Q: The target is an ANTAR domain-containing protein from an unclassified Streptomyces.

Target sequence: MTTSREQWARTDGTFETAITRLESRNAQLQQAVDSHAVVDQAIGVLIAVYGLEPAAGFEVLREVSQRTNTKLHAIAATLIGWALGDPLPAQVRQELESAAQVRARCQDVQDQNVSSGQRPRS

Starting minibinder: NNSPPGKLSKEMRIKIFFGMAYAIVLSALERIKKLIKNGEFTEEAIEEIIQEAIDELKEVLEWLKKALQ

Structure prediction before any mutation:
Amino acid sequence: MTTSREQWARTDGTFETAITRLESRNAQLQQAVDSHAVVDQAIGVLIAVYGLEPAAGFEVLREVSQRTNTKLHAIAATLIGWALGDPLPAQVRQELESAAQVRARCQDVQDQNVSSGQRPRS
Amino acid sequence: NNSPPGKLSKEMRIKIFFGMAYAIVLSALERIKKLIKNGEFTEEAIEEIIQEAIDELKEVLEWLKKALQ
């Protein structure tokens, strides 16, 4: 029966091209998510919870990653889960609070200095 | 404050949603700026950055739905 073989042959090239294109797009999307999406979301948590600027949020993630000897993306995923109600491991919590509080205190000092600088007269 | 944080308030979760969206948009804009600076801005490259940001925002919207349950 030639019909089934001809149908299969006609769709083979188009099918393989579509699969290859989809696989390339899927891998590219997954790499982009792995490389920055999780970190960006975790920075959003830190901005909201600690009032940090985005650059400071990244530095906090890096410091926590180094002090806990845990990959940056794993720390970020932990913070995202914590925002949904997952527990935050005690070591991560301690390092996070230490790193974030230092940077929040720097923002407070600069705010006070700006106010004092605006009113030098007594 | 000795107790482990079980859940953040709904108000805080809403703030986190906007923080996440803000970080995603900033990241996309920085990637577009790099394409322009490098002379590599093609329609395909910009479309990829925009599509990735859209996909990430959809993930953040799903996150918000869970956070408001």

A: All structures and effects here are computed predictions, and real binding may differ.

Q: The first variant combines R13->Y and Y22->V in binder helix 1 with E48->M in helix 2. R13 grazes target A83, Y22 rests on target P54, and E48 has no steady contact. Is it predicted to bind more strongly than the starting design?

A: No, more weakly, so the start remains the parent sequence, on which variants are built. No reliable pose emerges. Losing the tyrosine ring against P54 may contribute, but the three substitutions cannot be separated.

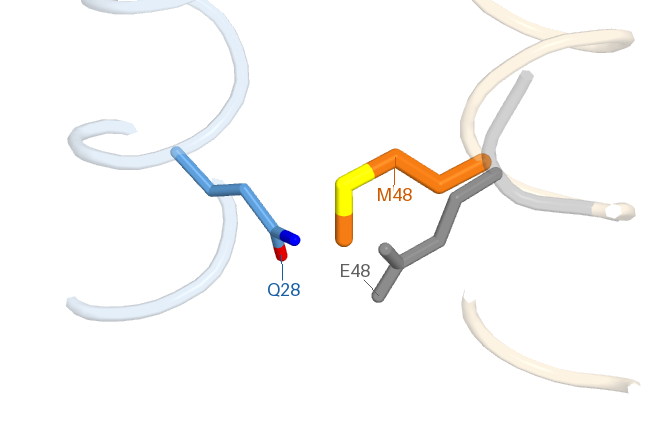
E48->M near target Q28, overlaid on the parent's pose, with the old side chain gray, the new one orange and target residues blue. Throughout, dashed lines are the polar contacts of just the one model drawn; the discussion ignores those that don't recur across predictions.

Q: True or false: R13->F alone, replacing that light touch on target A83, is expected to outperform the parent sequence.

A: False, it is expected to underperform, and its placement is uncertain. Both variants with a ring here lose ground, suggesting that this spot suits a flexible, polar side chain.

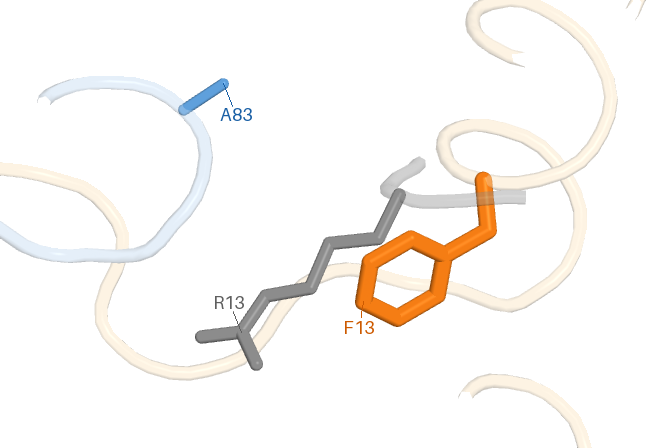
R13->F beside target A83.

Q: Binder M12, in helix 1, lies against target A48 and V49. Is M12->Q modelled as a stronger or weaker binder?

A: Weaker. The pose shifts, and glutamine only brushes A48. It is about as long as methionine, but its polar amide probably suits these nonpolar residues less well.

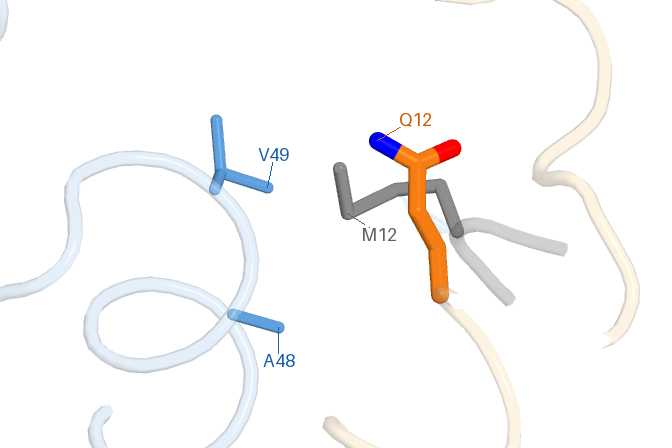
M12->Q beside target A48 and V49.

Q: I only have budget for predicted improvements. Does M20->N qualify, replacing a helix 1 residue that leans on target Q41?

A: It doesn't; predicted binding drops sharply, with no dependable pose. The short, polar asparagine likely cannot supply methionine's packing surface.

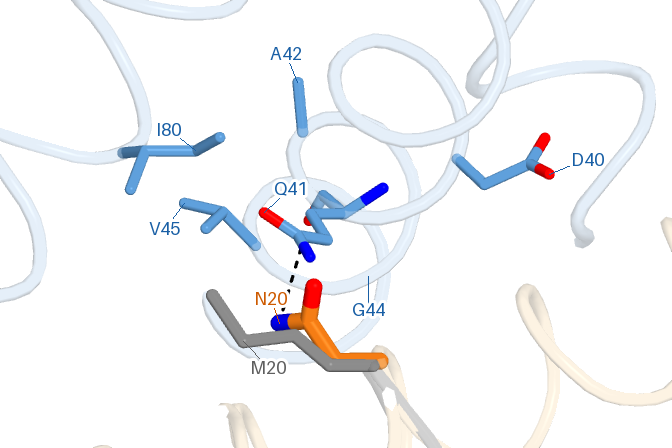
M20->N among target Q41, G44, V45 and I80.

Q: Take I16->V, M20->Y and E52->A together. In helix 1, I16 meets target V45 and A48, and M20 meets target Q41; E52, in helix 2, has no steady partner. Is predicted binding stronger?

A: No, far weaker, and the binder has no clear placement. Valine may leave a gap and tyrosine may crowd its neighbors, though no single substitution can be blamed.

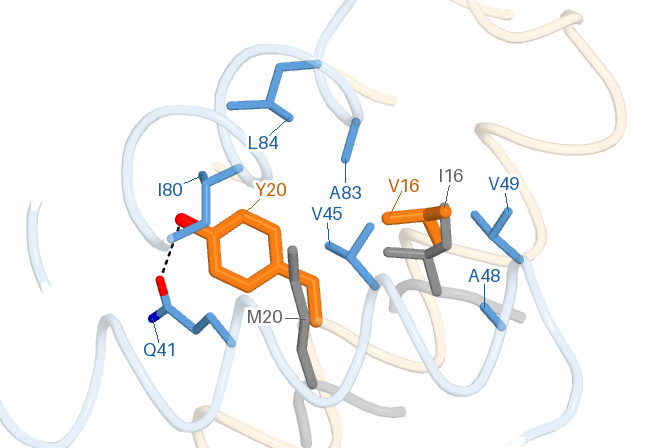
I16->V and M20->Y facing target Q41, V45, A48 and I80.

Q: True or false: E52->Q, neutralizing that unpartnered glutamate, would beat the parent sequence in predicted binding.

A: False, the two would tie. Glutamine reaches target V33, but apparently neither this contact nor the lost charge matters much. The substitution is not kept.

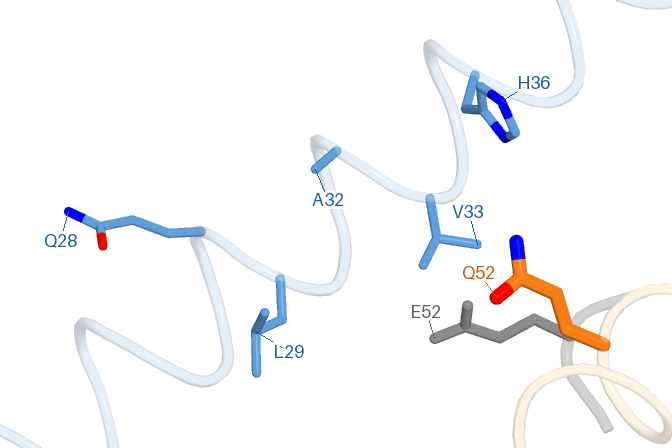
E52->Q near target A32, V33 and H36.

Q: M20->L keeps the binder residue against target Q41 hydrophobic. Is the prediction stronger or weaker binding?

A: Much weaker, without a trustworthy pose. Since asparagine and leucine both fare badly, as does the variant containing tyrosine, the site seems to need methionine's slender, flexible shape.

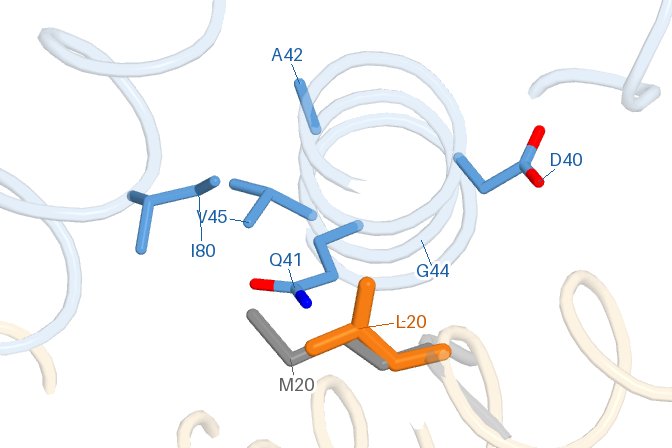
M20->L overlaid on the parent's pose, near target Q41, V45 and I80.

Q: Does M12->S, shortening the side chain that covers target A48 and V49, earn a place in my budget?

A: It doesn't; expected binding goes down, and the pose is unresolved. Like glutamine, serine is polar, which supports the idea that this patch wants nonpolar cover.

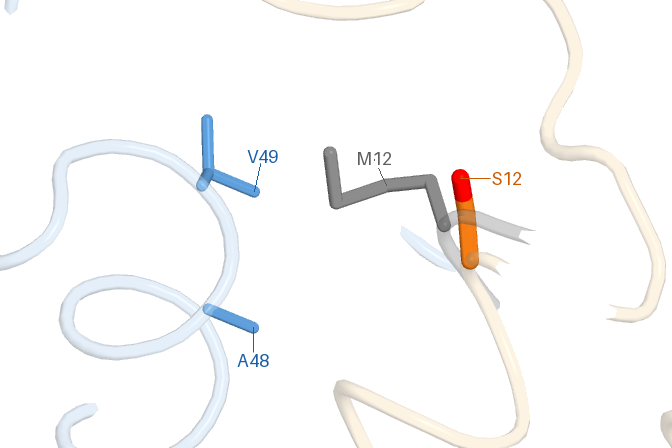
M12->S beside target A48 and V49.

Q: Y22->D replaces the helix 1 ring resting on target P54. Is this variant predicted to be stronger?

A: No, weaker, with no settled arrangement. Aromatic faces pack well against proline, and a small charged aspartate is probably a poor replacement. The earlier variant containing valine lacks that ring too.

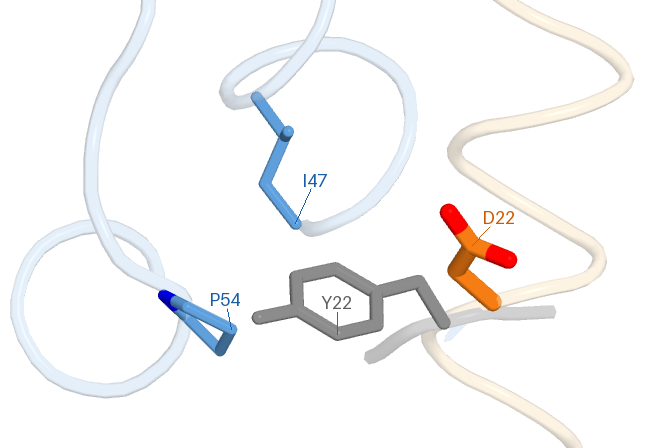
Y22->D near target I47 and P54.

Q: True or false: I16->Y, enlarging the binder residue against target V45 and A48, would improve modelled binding.

A: False, it would fall far short, and no reliable pose is found. A space that fits isoleucine is plausibly too tight for tyrosine's ring and hydroxyl.

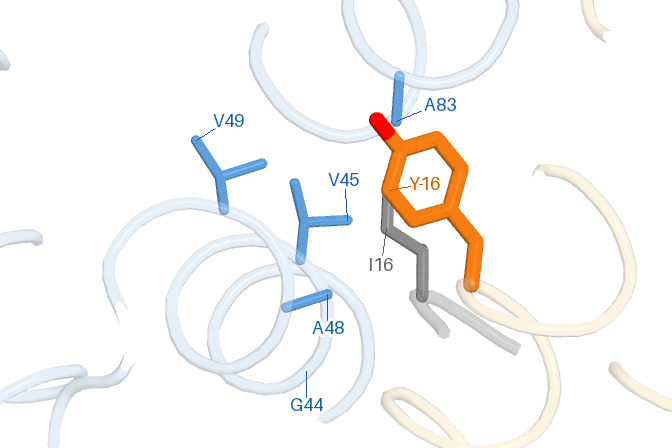
I16->Y among target V45, A48, V49 and A83.

Q: Binder A67, near the end of helix 2, just reaches target L84. Is A67->G computed to be stronger or weaker?

A: Weaker, and its position on the target is uncertain. Glycine removes a small contact and tends to loosen helices; either effect could be responsible.

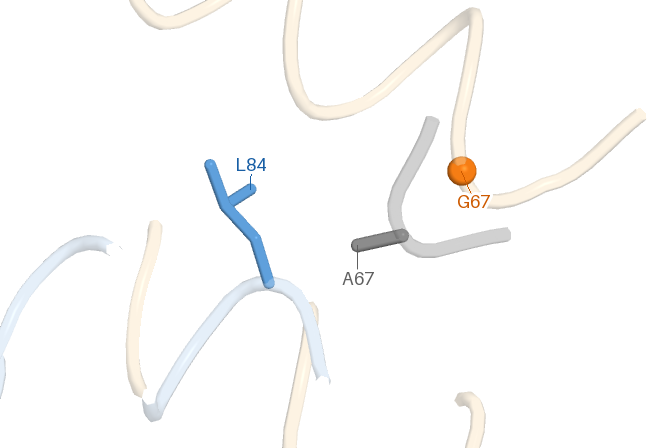
A67->G beside target L84.

Q: Consider G19->V, S27->Q and E52->I. In helix 1, G19 skims target G44 and S27 hydrogen-bonds to target D40; E52 has no steady contact. Is this variant worth my budget?

A: It isn't; predicted binding declines. The pose shifts, V19 meets target G44, I47 and A48, Q27 touches D40 without the hydrogen bond, and I52 stays free. Binder P4 gains target E97, and the backbone of binder G6 bonds to target W82 and L88, but binder L8 and A23 lose target A83 and D40, respectively. Valine may wedge the helix out of position, though its effect is not isolated.

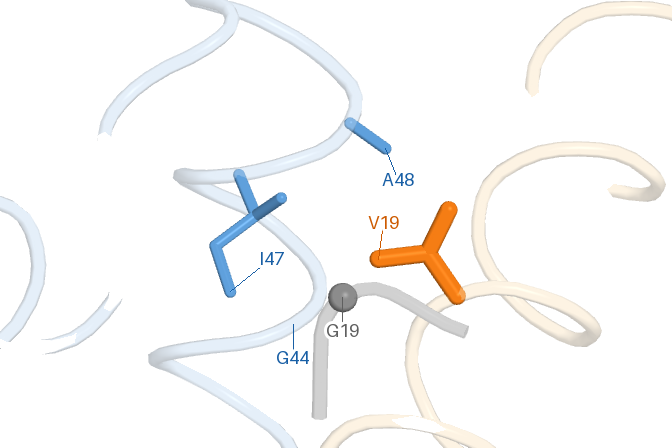
G19->V facing target G44, I47 and A48.

Q: E48->V changes a helix 2 position with no lasting target contact. Is it expected to bind more strongly?

A: No, equivalently. Valine finds no partner either, presumably because the position lies outside the interface. The parent sequence is still the starting design.

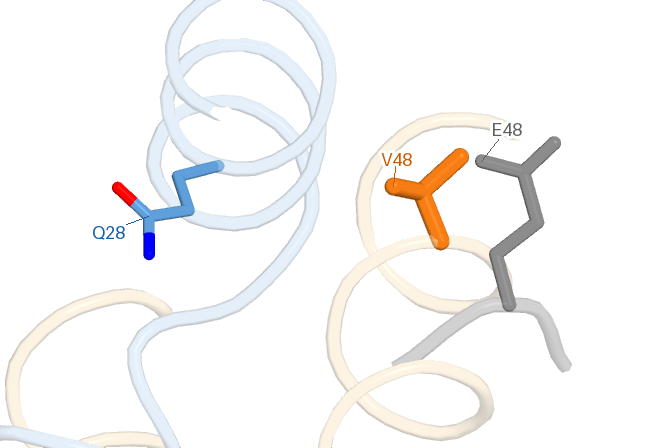
E48->V with target Q28.

Q: Binder V60, in helix 2, sits against target Q41. True or false: V60->R is predicted to outperform the parent sequence.

A: False, it is predicted to do far worse, with no convincing pose. A long, charged arginine likely cannot fit where the compact valine sits.

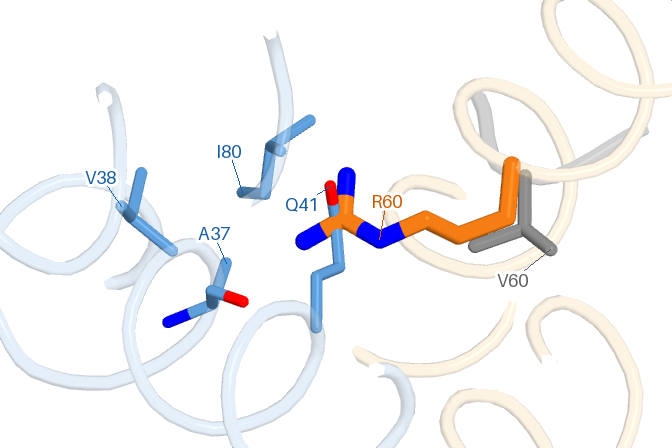
V60->R overlaid on the parent's pose, near target A37, V38, Q41 and I80.

Q: Another variant joins N1->S and N2->P in the binder's opening loop with E56->S in helix 2. N1 brushes target R93, N2 has no steady partner, and E56 lies on target A37, close to the target's negatively charged D40. Stronger or weaker?

A: Stronger in the prediction, so this becomes the parent sequence. S1 and P2 make no steady contacts, while S56 lightly touches target A37 and Q41. Binder E59 gains a hydrogen bond to Q41, and binder E52 meets target V33. Relief of charge repulsion with D40 is a likely reason, although the loop substitutions may contribute.

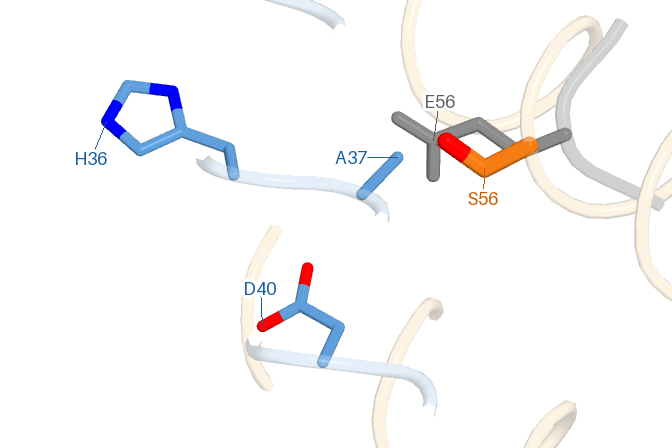
E56->S near target H36, A37 and D40.

Q: In that loop, P2 is free, P4 grazes target Y50 and E97, and P5 rests on target W82. Does combining P2->I, P4->I and P5->F qualify for my budget?

A: It doesn't; predicted binding is flat, so the prolines stay. I2 remains free, I4 meets target V49 and Y50, and F5 meets target L88, R93 and E97. Binder L8 and M20 gain target W82 and V45, respectively, while binder Y22 loses target P54. That loss and a floppier loop may offset the added packing.

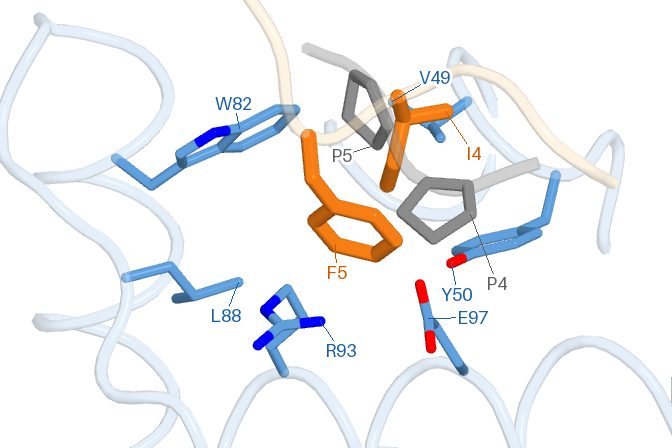
P4->I and P5->F among target V49, Y50, W82, L88, R93 and E97.

Q: Binder I24, in helix 1, makes only glancing contact with target D40 and Q41. Is I24->F modelled as stronger?

A: No, far weaker. The ring presses against target A37, D40 and Q41, but binder E59 loses its hydrogen bond to Q41, and binder W63 loses target A83. The extra bulk seems to disturb how helix 2 sits.

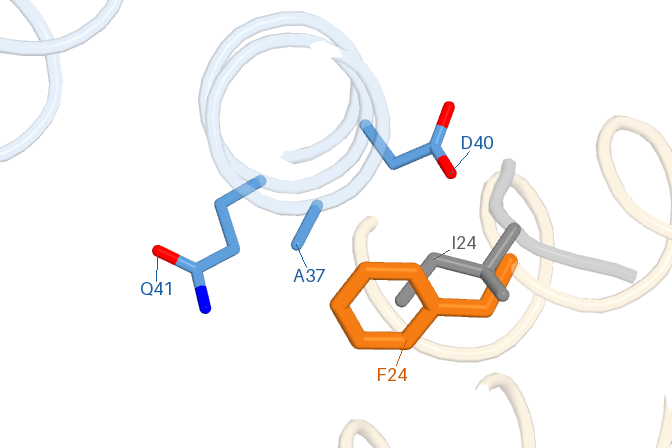
I24->F facing target A37, D40 and Q41.

Q: True or false: F18->L, at a helix 1 position with no steady target contact, would raise predicted binding.

A: True, by a large margin, and it joins the parent sequence. Leucine has no steady contact either. Elsewhere, binder L8, F17 and I24 gain packing against target W82, L84 and Q41, respectively, while binder M12, Y22 and E52 lose target V49, P54 and V33. These contacts don't explain so large a gain; perhaps the smaller side chain lets the binder settle differently.

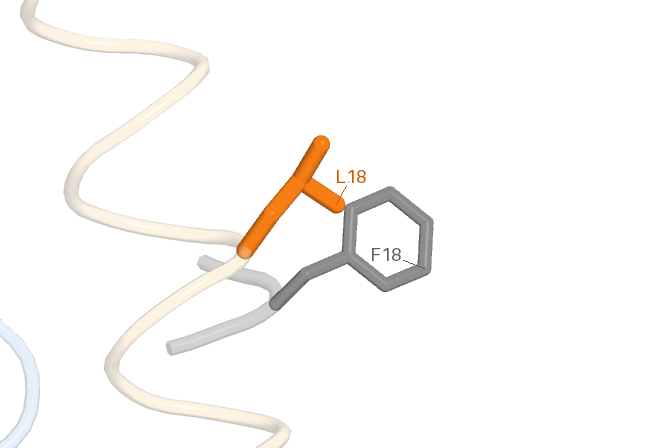
F18->L, with no target residue close enough to be drawn.

Q: Loop residue P4 has no steady target contact in this parent sequence. Is P4->M predicted to be stronger or weaker?

A: Stronger, and it is kept. Methionine nestles among target Y50, L79, W82, L88, L96 and E97, and its backbone hydrogen-bonds to target R93 and E97. Binder P2 now touches Y50 and bonds through its backbone to target Q101. Binder M12 regains target V49, and binder E52 is no longer near the like charge of target D34. The flexible side chain probably anchors the loop in a largely hydrophobic pocket.

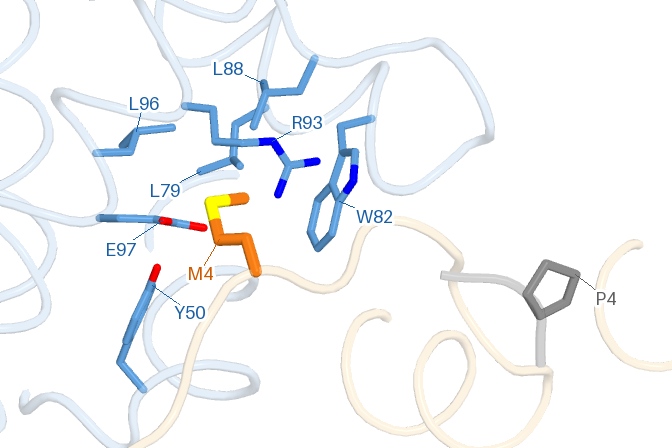
P4->M among target Y50, L79, W82, L88 and L96, with the earlier binder overlaid on the variant's pose.

Q: Which design comes out best overall?

A: The one carrying N1->S, N2->P, P4->M, F18->L and E56->S. It is predicted to bind far better than the start, with a confidently modelled interface.

Its sequence: SPSMPGKLSKEMRIKIFLGMAYAIVLSALERIKKLIKNGEFTEEAIEEIIQEAIDSLKEVLEWLKKALQ

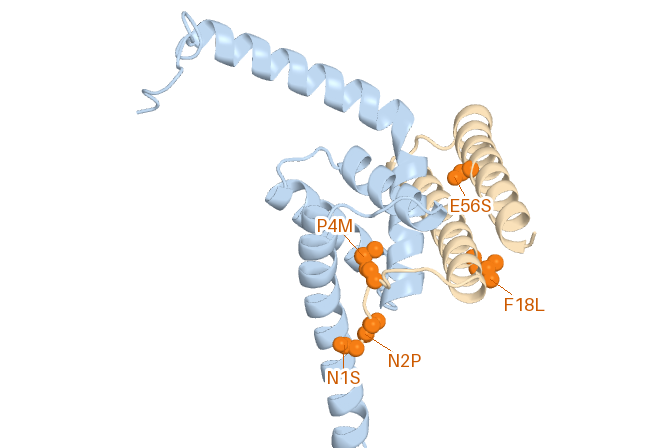
The final complex, with the target pale blue, the binder pale orange and side chains that differ from the start as orange spheres.

Q: What does this target want from a binder?

A: The predictions favor closely fitted nonpolar side chains along binder helix 1: M12 against target V49, I16 against target V45, A48, V49 and W82, and M20 against target Q41, V45 and I80. At position 20, even leucine is a poor substitute. They also favor methionine at binder position 4, filling the pocket by target Y50 and W82, and leucine over phenylalanine at 18, apparently for indirect reasons. Binder R13, which in the final design bonds to the backbone of target A83, is worth keeping, as are binder Y22 and A67.

Around target D40 and Q41, the favored design uses small or polar partners. Binder S27 hydrogen-bonds to D40, binder S56 and E59 bond to Q41, and the binder's compact V60 packs alongside.

The predictions argue against polar residues at binder position 12, aromatic rings at 13, 16 or 24, aspartate at 22, arginine at 60, glycine at 67 and probably a negative charge at 56. Extra contacts alone do not ensure better predicted binding, especially when they displace existing ones.